The binder covers a mostly helical face of its target, where tryptophan, methionine and leucine side chains lie among lysines and arginines, with a charged loop to one side. The target is a DM2 domain-containing protein from Triparma, and this sequence may be just one domain of it.

Target: MLLKSLQVLRLSPQLSNLIGTQTSSRPQAVKKVWEYIKSHNLQSCPTGDKRYIISDPKMLSTFGESRIHMLQLGRLMKPHFKEPVE

The starting minibinder, 74 residues long: SDKERLELIKRIIKELKRIKKFVENAKVPQSKINDALLLLDSGIKGYESLNSKNPVLLKTANALVAEIRKILGI

Computed backbone of the complex, before any changes:
């Protein structure tokens, strides 16, 4: 069902701390992570390559990588989605 | 040129959104659909973040598509 892709899930403590909510659907969490990246200017690779995200402490704590290629972000987010919320 | 680069970015986003619609209707387990959609949604946001003022390399989009095919088993 299309509604299952919009299911609200509990978030890991780390992702919760990063984006400021205890629960989210996957698309909404992606949106909020990108808002965080842009608002903190994390597309800041010294080479000028905006495809790379340079982790600040919260991003590093959440995703475990100091440098994240933008297309790998979804894979890194996957384990942070936990059980559905009723 | 900048205009050609922006048009390429727009084309990549359009194709990724088309692939997203295909994934939403794929005849595979929902967990695989969710995994693929997570990659697509984050990738589309990534390309959208470049669309305003930044260059884009087509090579990275091909890698995303290959990963999606692997997740779906196609």
């Amino acid at each position: 069902m299309l509604l299952k892709s919009l299911q609200v899930l509990r978030l890991s403590p780390q992702l919760s701390n990063l984006i400021g909510t205890q629960t989210s659907s996957r698309p909404q969490a992606v949106k909020k992570v990108w808002e965080y990246i842009k608002s903190h200017n994390l597309q800041s690779c010294p080479t000028g390559d905006k495809r790379y995200i340079i982790s600040d402490p919260k991003m590093l704590s959440t995703f475990g990588e100091s440098r994240i290629h933008m297309l790998q972000l979804g894979r890194l987010m996957k384990p942070h989605f936990k059980e559905p919320v009723e | 040129s900048d205009k050609e680069r922006l048009e390429l970015i727009k084309r990549i986003i359009k194709e990724l959104k088309r692939i997203k619609k295909f994934v939403e209707n794929a005849k595979v387990p929902q967990s695989k659909i969710n995994d693929a959609l997570l990659l697509l949604d984050s990738g589309i946001k990534g390309y959208e973040s470049l669309n305003s003022k930044n260059p884009v390399l087509l090579k990275t989009a091909n890698a995303l598509v290959a990963e999606i095919r692997k997740i779906l088993g196609i």

All structures and binding outcomes here come from computational prediction, not measurement. Each step mutates the incumbent, meaning the best binder so far. Residues belong to the binder unless identified as the target's.

## Step 1: Leu39 to Ser

Leu39, in helix 2, rests against target Gly74 and Arg75. With serine there, the design is predicted to bind far worse. Ser39 only grazes that patch, and the binder shifts, bringing Leu8 and Ile12 onto target Leu71. Lost nonpolar packing may contribute.

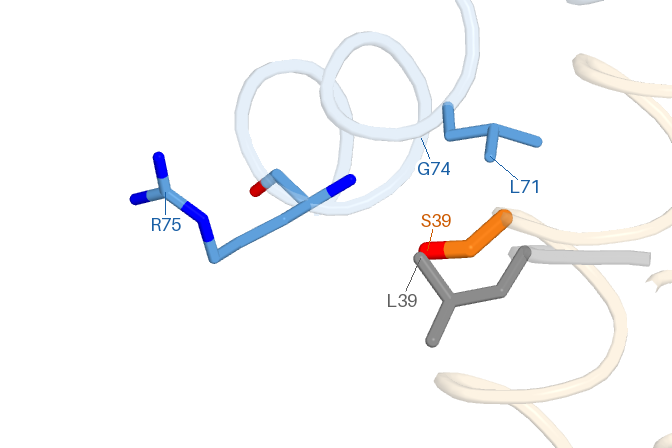
Leu39 (gray) to Ser (orange), with target Leu71, Gly74 and Arg75 in blue. Each close-up shows one of several predicted models, with close polar atoms joined by dashes; the text follows the consensus of the predictions, so the two can differ.

## Step 2: Leu39 to Gly

This mutation removes the same side chain from its place against target Gly74 and Arg75. The predicted effect is negative. The binder shifts again, and Glu4 pairs with target Arg51. Glycine costs less than serine, so size alone cannot explain the results.

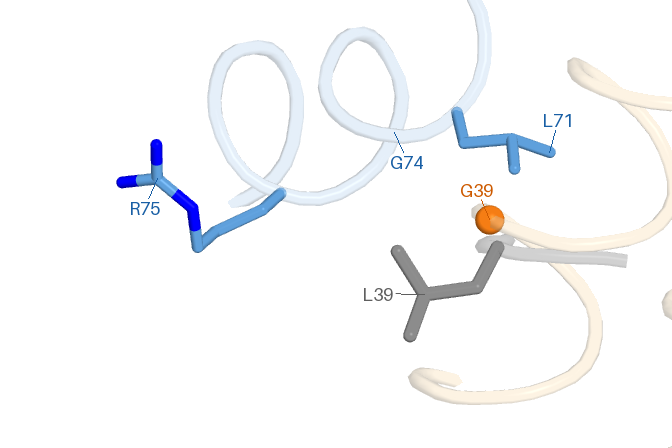
Leu39 to Gly, beside target Leu71, Gly74 and Arg75.

## Step 3: Glu67 to Ile

Glu67, in helix 3, forms a salt bridge with target Arg75. Isoleucine leaves predicted binding about the same, and the incumbent stays. Ile67 makes no lasting contact, suggesting that the bridge adds little, as is common when water competes for charged groups.

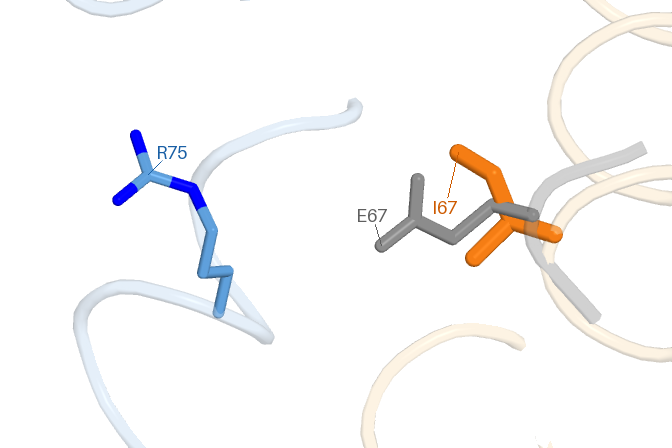
Glu67 to Ile, with target Arg75.

## Step 4: Leu64 to Phe

Leu64, also in helix 3, lies against target Leu71. Phenylalanine is predicted to improve binding and is carried forward. It meets the same leucine, while Ser42 gains a hydrogen bond to target Trp34. The broader ring probably covers its nonpolar partner more fully.

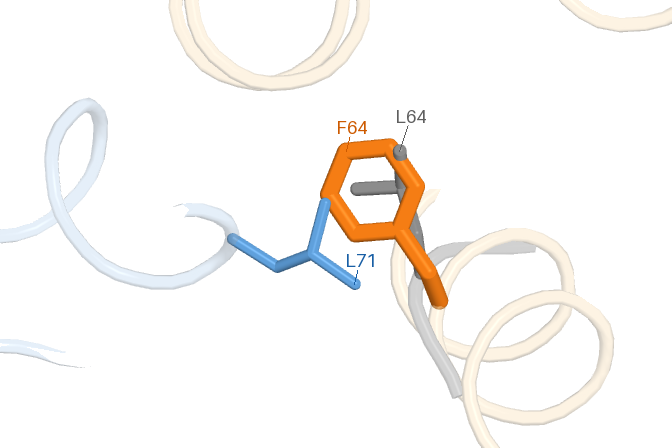
Leu64 to Phe, with target Leu71.

## Step 5: Leu57 to Met

In the incumbent, loop residue Leu57 just brushes target Arg51. The methionine variant is expected to be a far stronger binder and takes over. Met57 has no stable target contact, so direct packing does not explain the gain. The loop may settle differently, since Pro55 now meets target Arg51 and hydrogen-bonds to it through the backbone.

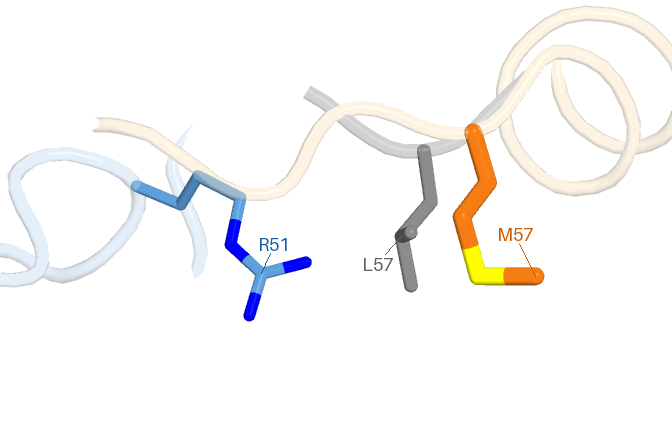
Leu57 to Met, near target Arg51.

## Step 6: Positions 39, 41, 55 and 64

The mutations are Leu39 to Tyr, Asp41 to Leu, Pro55 to Gln and Phe64 to Val. On the target, Leu39 touches Gly74 and Arg75, Asp41 skims Pro27 and Val30, Pro55 holds Arg51, and Phe64 covers Leu71. Together they are predicted to impair binding severely. No reliable arrangement of the complex emerges, and no single mutation can be blamed.

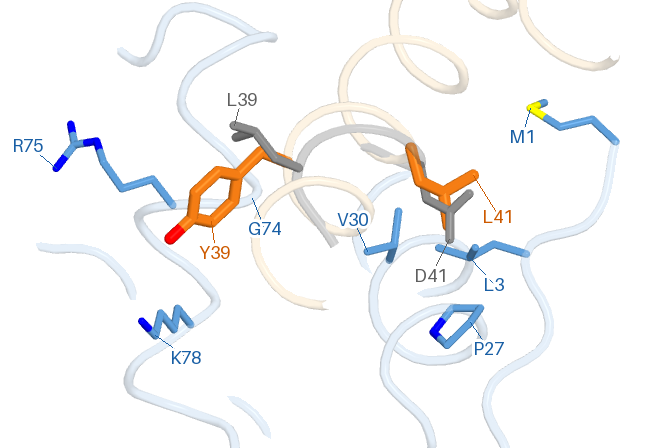
Leu39 to Tyr and Asp41 to Leu, with target Pro27, Val30, Gly74 and Arg75.

## Step 7: Positions 52, 54, 60 and 64

Ser52 to Ala and Asn54 to Thr alter the loop, while Thr60 to Ile and Phe64 to Leu alter helix 3. Ser52 has no regular partner, Asn54 brushes target residues 48 to 50, and the other two meet target Leu71, Thr60 only lightly. Predicted binding is essentially unchanged, so the incumbent stands. Thr54 reaches target Arg51 while Leu64 only grazes target Leu71, so gains and losses may cancel.

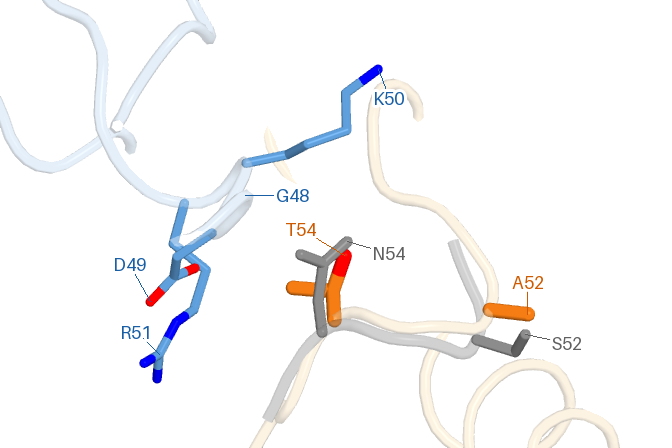
Asn54 to Thr and Ser52 to Ala, with target Gly48, Asp49, Lys50 and Arg51.

## Step 8: Leu39 to Thr

Threonine replaces the leucine lying on target Gly74 and Arg75. The predicted effect is neutral, and leucine stays. Thr39 touches both only faintly, so close packing seems dispensable here. Its extra methyl group may help relative to serine, though the incumbent has also changed since that step.

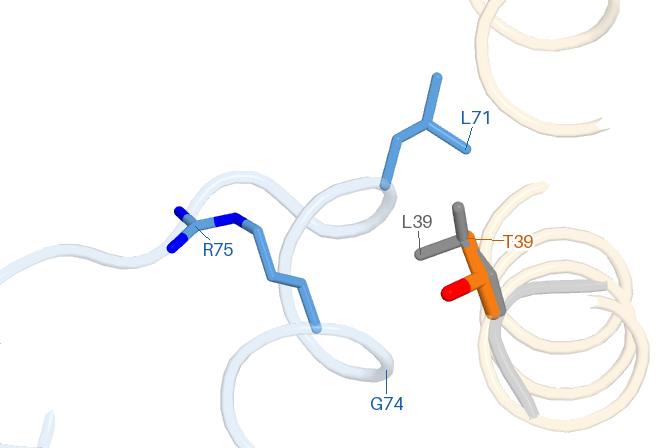
Leu39 to Thr, beside target Leu71, Gly74 and Arg75.

## Step 9: Ser42 to Asp

Ser42, in helix 2, hydrogen-bonds to target Trp34. The aspartate variant is expected to be a much weaker binder. It cannot be placed with confidence, plausibly because a larger, charged group fits poorly in these largely nonpolar surroundings.

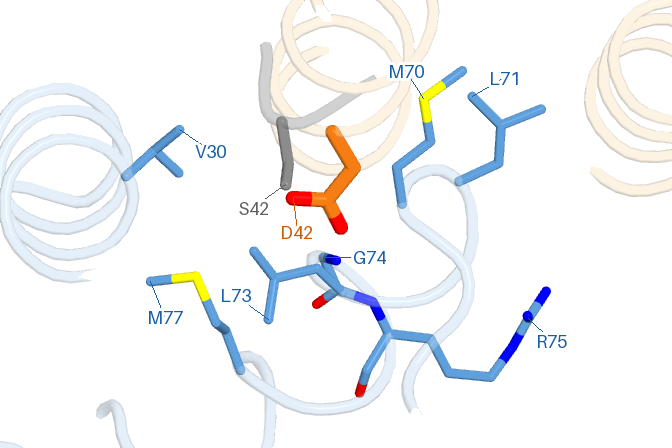
Ser42 to Asp, overlaid on the incumbent's pose near target Val30, Leu73, Gly74 and Met77.

## Step 10: Positions 34, 38, 46 and 50

This step combines Asn34 to Arg, Leu38 to Phe, Gly46 to Ser and Leu50 to Trp. On the target, Asn34 meets Arg26; Leu38 nestles among Gly74, Met77, Lys78 and Phe81; Gly46 skims Trp34 and Met70; and Leu50 touches Lys50, Arg51 and Met70. The predicted effect is strongly negative, with no dependable pose. Every replacement is larger, so crowding is possible, as is repulsion between Arg34 and target Arg26.

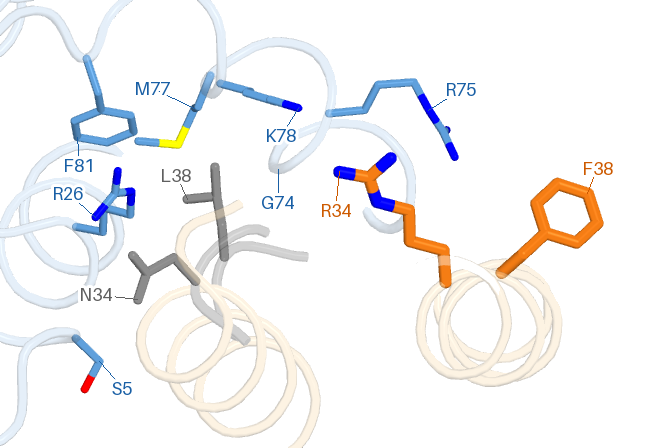
Leu38 to Phe and Asn34 to Arg, overlaid on the incumbent's pose near target Arg26, Met77 and Phe81.

## Step 11: Positions 39, 42, 46 and 50

Leu39 to Val, Ser42 to Asn, Gly46 to Gln and Leu50 to Phe change a strip running from target Gly74 past Trp34 to Lys50. The design is predicted to bind far worse, and its placement is uncertain. Enlarging Ser42 may hurt, as in step 9, but the mutations cannot be separated.

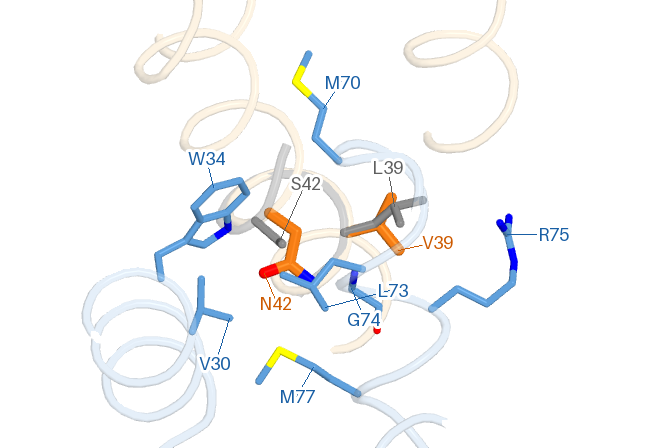
Ser42 to Asn and Leu39 to Val, overlaid on the incumbent's pose near target Val30, Trp34 and Gly74.

## Step 12: Leu38 to Tyr

Leu38, in helix 2, sits among target Gly74, Met77, Lys78 and Phe81. Tyrosine is predicted to impair binding. It hydrogen-bonds to the target's Gly74 backbone and reaches target Arg26 and Val30, but leaves Met77 and Lys78. Asp35 also switches its salt bridge from target Lys78 to Arg26. The long, polar-tipped ring seems to fit less well than leucine.

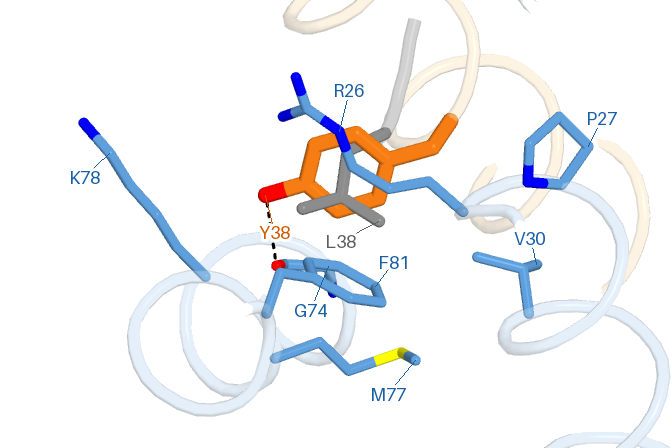
Leu38 to Tyr, among target Arg26, Val30, Gly74, Met77, Lys78 and Phe81.

## Step 13: Asn54 to Arg

Loop residue Asn54 lightly touches target Gly48, Asp49 and Lys50. With arginine, a weaker binder is expected. Arg54 lies against target Asp49, but Pro55 loses its hold on target Arg51. Another positive charge may be unwelcome beside the target's Lys50 and Arg51.

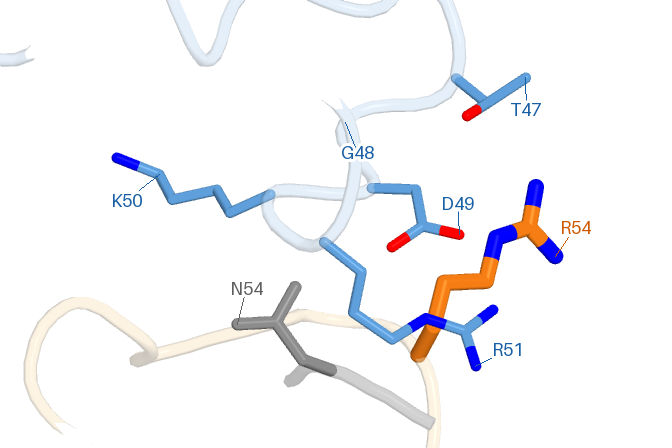
Asn54 to Arg, with target Asp49, Lys50 and Arg51.

## Step 14: Asp35 to Ala

Asp35, in helix 2, forms a salt bridge with target Lys78. Alanine has a large negative predicted effect. No trustworthy pose remains, which suggests that this charge pair anchors the helix.

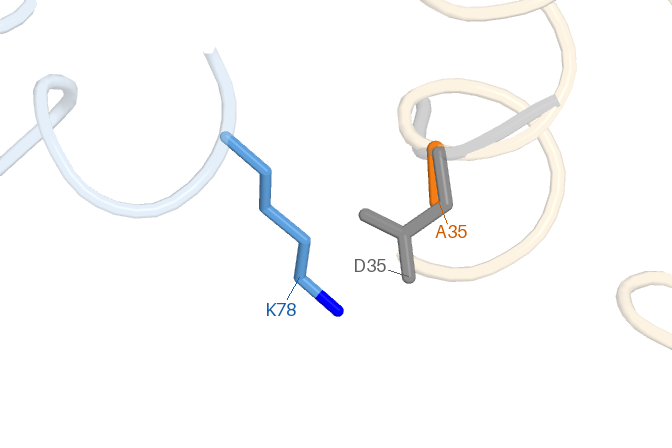
Asp35 to Ala, overlaid on the incumbent's pose beside target Lys78.

## Step 15: Positions 34, 41, 45 and 55

The mutations are Asn34 to Gln, Asp41 to Thr, Lys45 to Val and Pro55 to Glu. The old residues' target partners are, respectively, Arg26, Pro27 and Val30 (faintly), Trp34, and Arg51. This variant is predicted to bind much worse. Gln34 and Val45 keep those partners, but Glu55 finds none, and the binder shifts, taking Tyr47 off target Met70 and Leu71. That movement may underlie the loss.

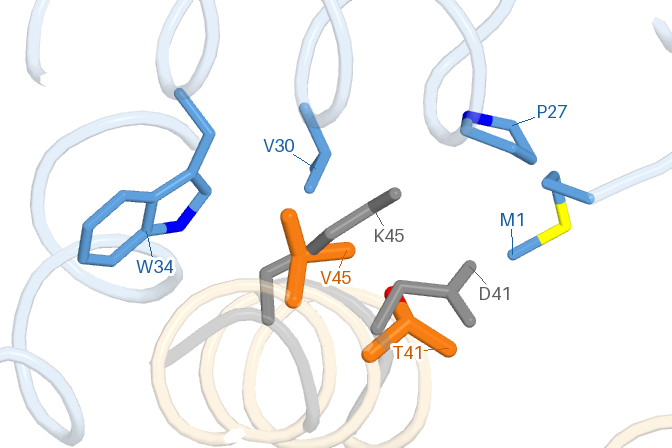
Lys45 to Val and Asp41 to Thr, with target Pro27, Val30 and Trp34.

## Step 16: Positions 45, 55, 57 and 60

The mutations are Lys45 to Pro, Pro55 to Glu, Met57 to Ser and Thr60 to Glu. Lys45 rests on target Trp34, Pro55 holds target Arg51, Met57 has no steady partner, and Thr60 grazes target Leu71. The combination is predicted to bind better and becomes the incumbent.

Glu60 forms a salt bridge with target Arg51 and a hydrogen bond with target His69. Pro45 stays on target Trp34, Glu55 meets target Asp49, and Ser57 brushes target Arg51. The new charge pair is an appealing explanation, but no variant tests it alone.

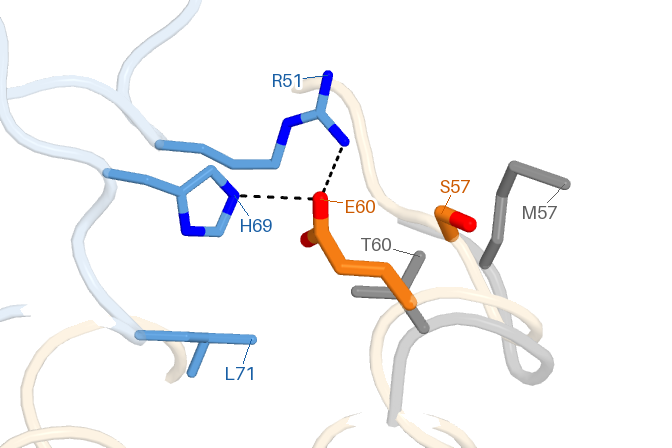
Thr60 to Glu and Met57 to Ser, with target Arg51, His69 and Leu71.

## Step 17: Positions 34, 38, 55 and 67

Asn34 to Met, Leu38 to Trp, Glu55 to Arg and Glu67 to Arg replace residues touching the target's Arg26, Phe81 patch, Asp49 and Arg75, respectively. A far weaker binder is expected. Met34 and Trp38 spread across more of the target, and Arg55 pairs with target Asp49. However, Arg55 also sits near target Arg51, and Arg67 loses the bridge. Repulsion and bulk may outweigh the added contacts.

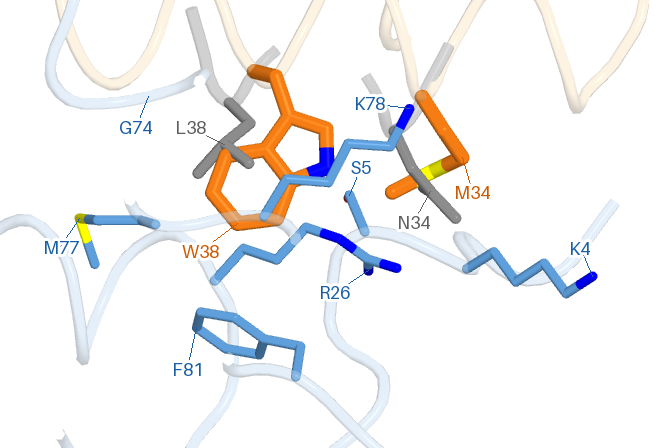
Leu38 to Trp and Asn34 to Met, with target Lys4, Arg26, Met77 and Phe81.

## What this target favors

The best design comes from step 16 and is predicted to bind far better than the start. It carries Lys45 to Pro, Pro55 to Glu, Leu57 to Ser (by way of Met), Thr60 to Glu and Leu64 to Phe.

Final design: SDKERLELIKRIIKELKRIKKFVENAKVPQSKINDALLLLDSGIPGYESLNSKNEVSLKEANAFVAEIRKILGI

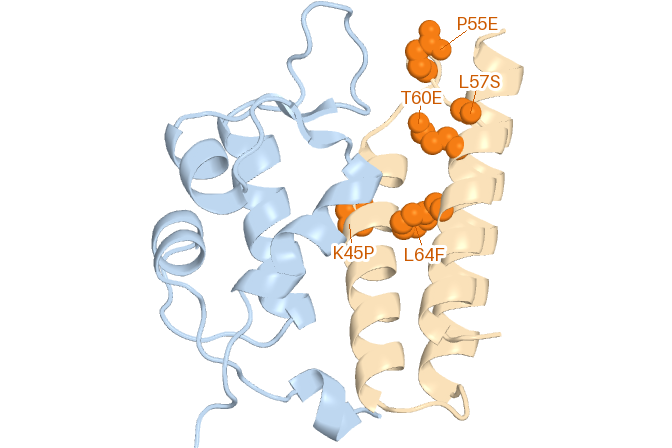
The final complex, with the target pale blue, the binder pale orange and the changed side chains as orange spheres.

Along helix 2, the predictions favor an acid at 35 facing target Lys78, leucine at 38 against the target's Phe81 patch, and a small, neutral serine at 42 beside target Trp34. Position 39 accepts leucine or threonine. In helix 3, they favor an aromatic ring at 64 on target Leu71 and, less certainly, glutamate at 60 by target Arg51 and His69. The salt bridge from 67 appears optional, while loop position 57 can matter without direct contact.

The predictions argue against removing the acid at 35, or placing tyrosine at 38, serine or glycine at 39, aspartate at 42 or arginine at 54. They also disfavor enlarging several of helix 2's contact residues at once.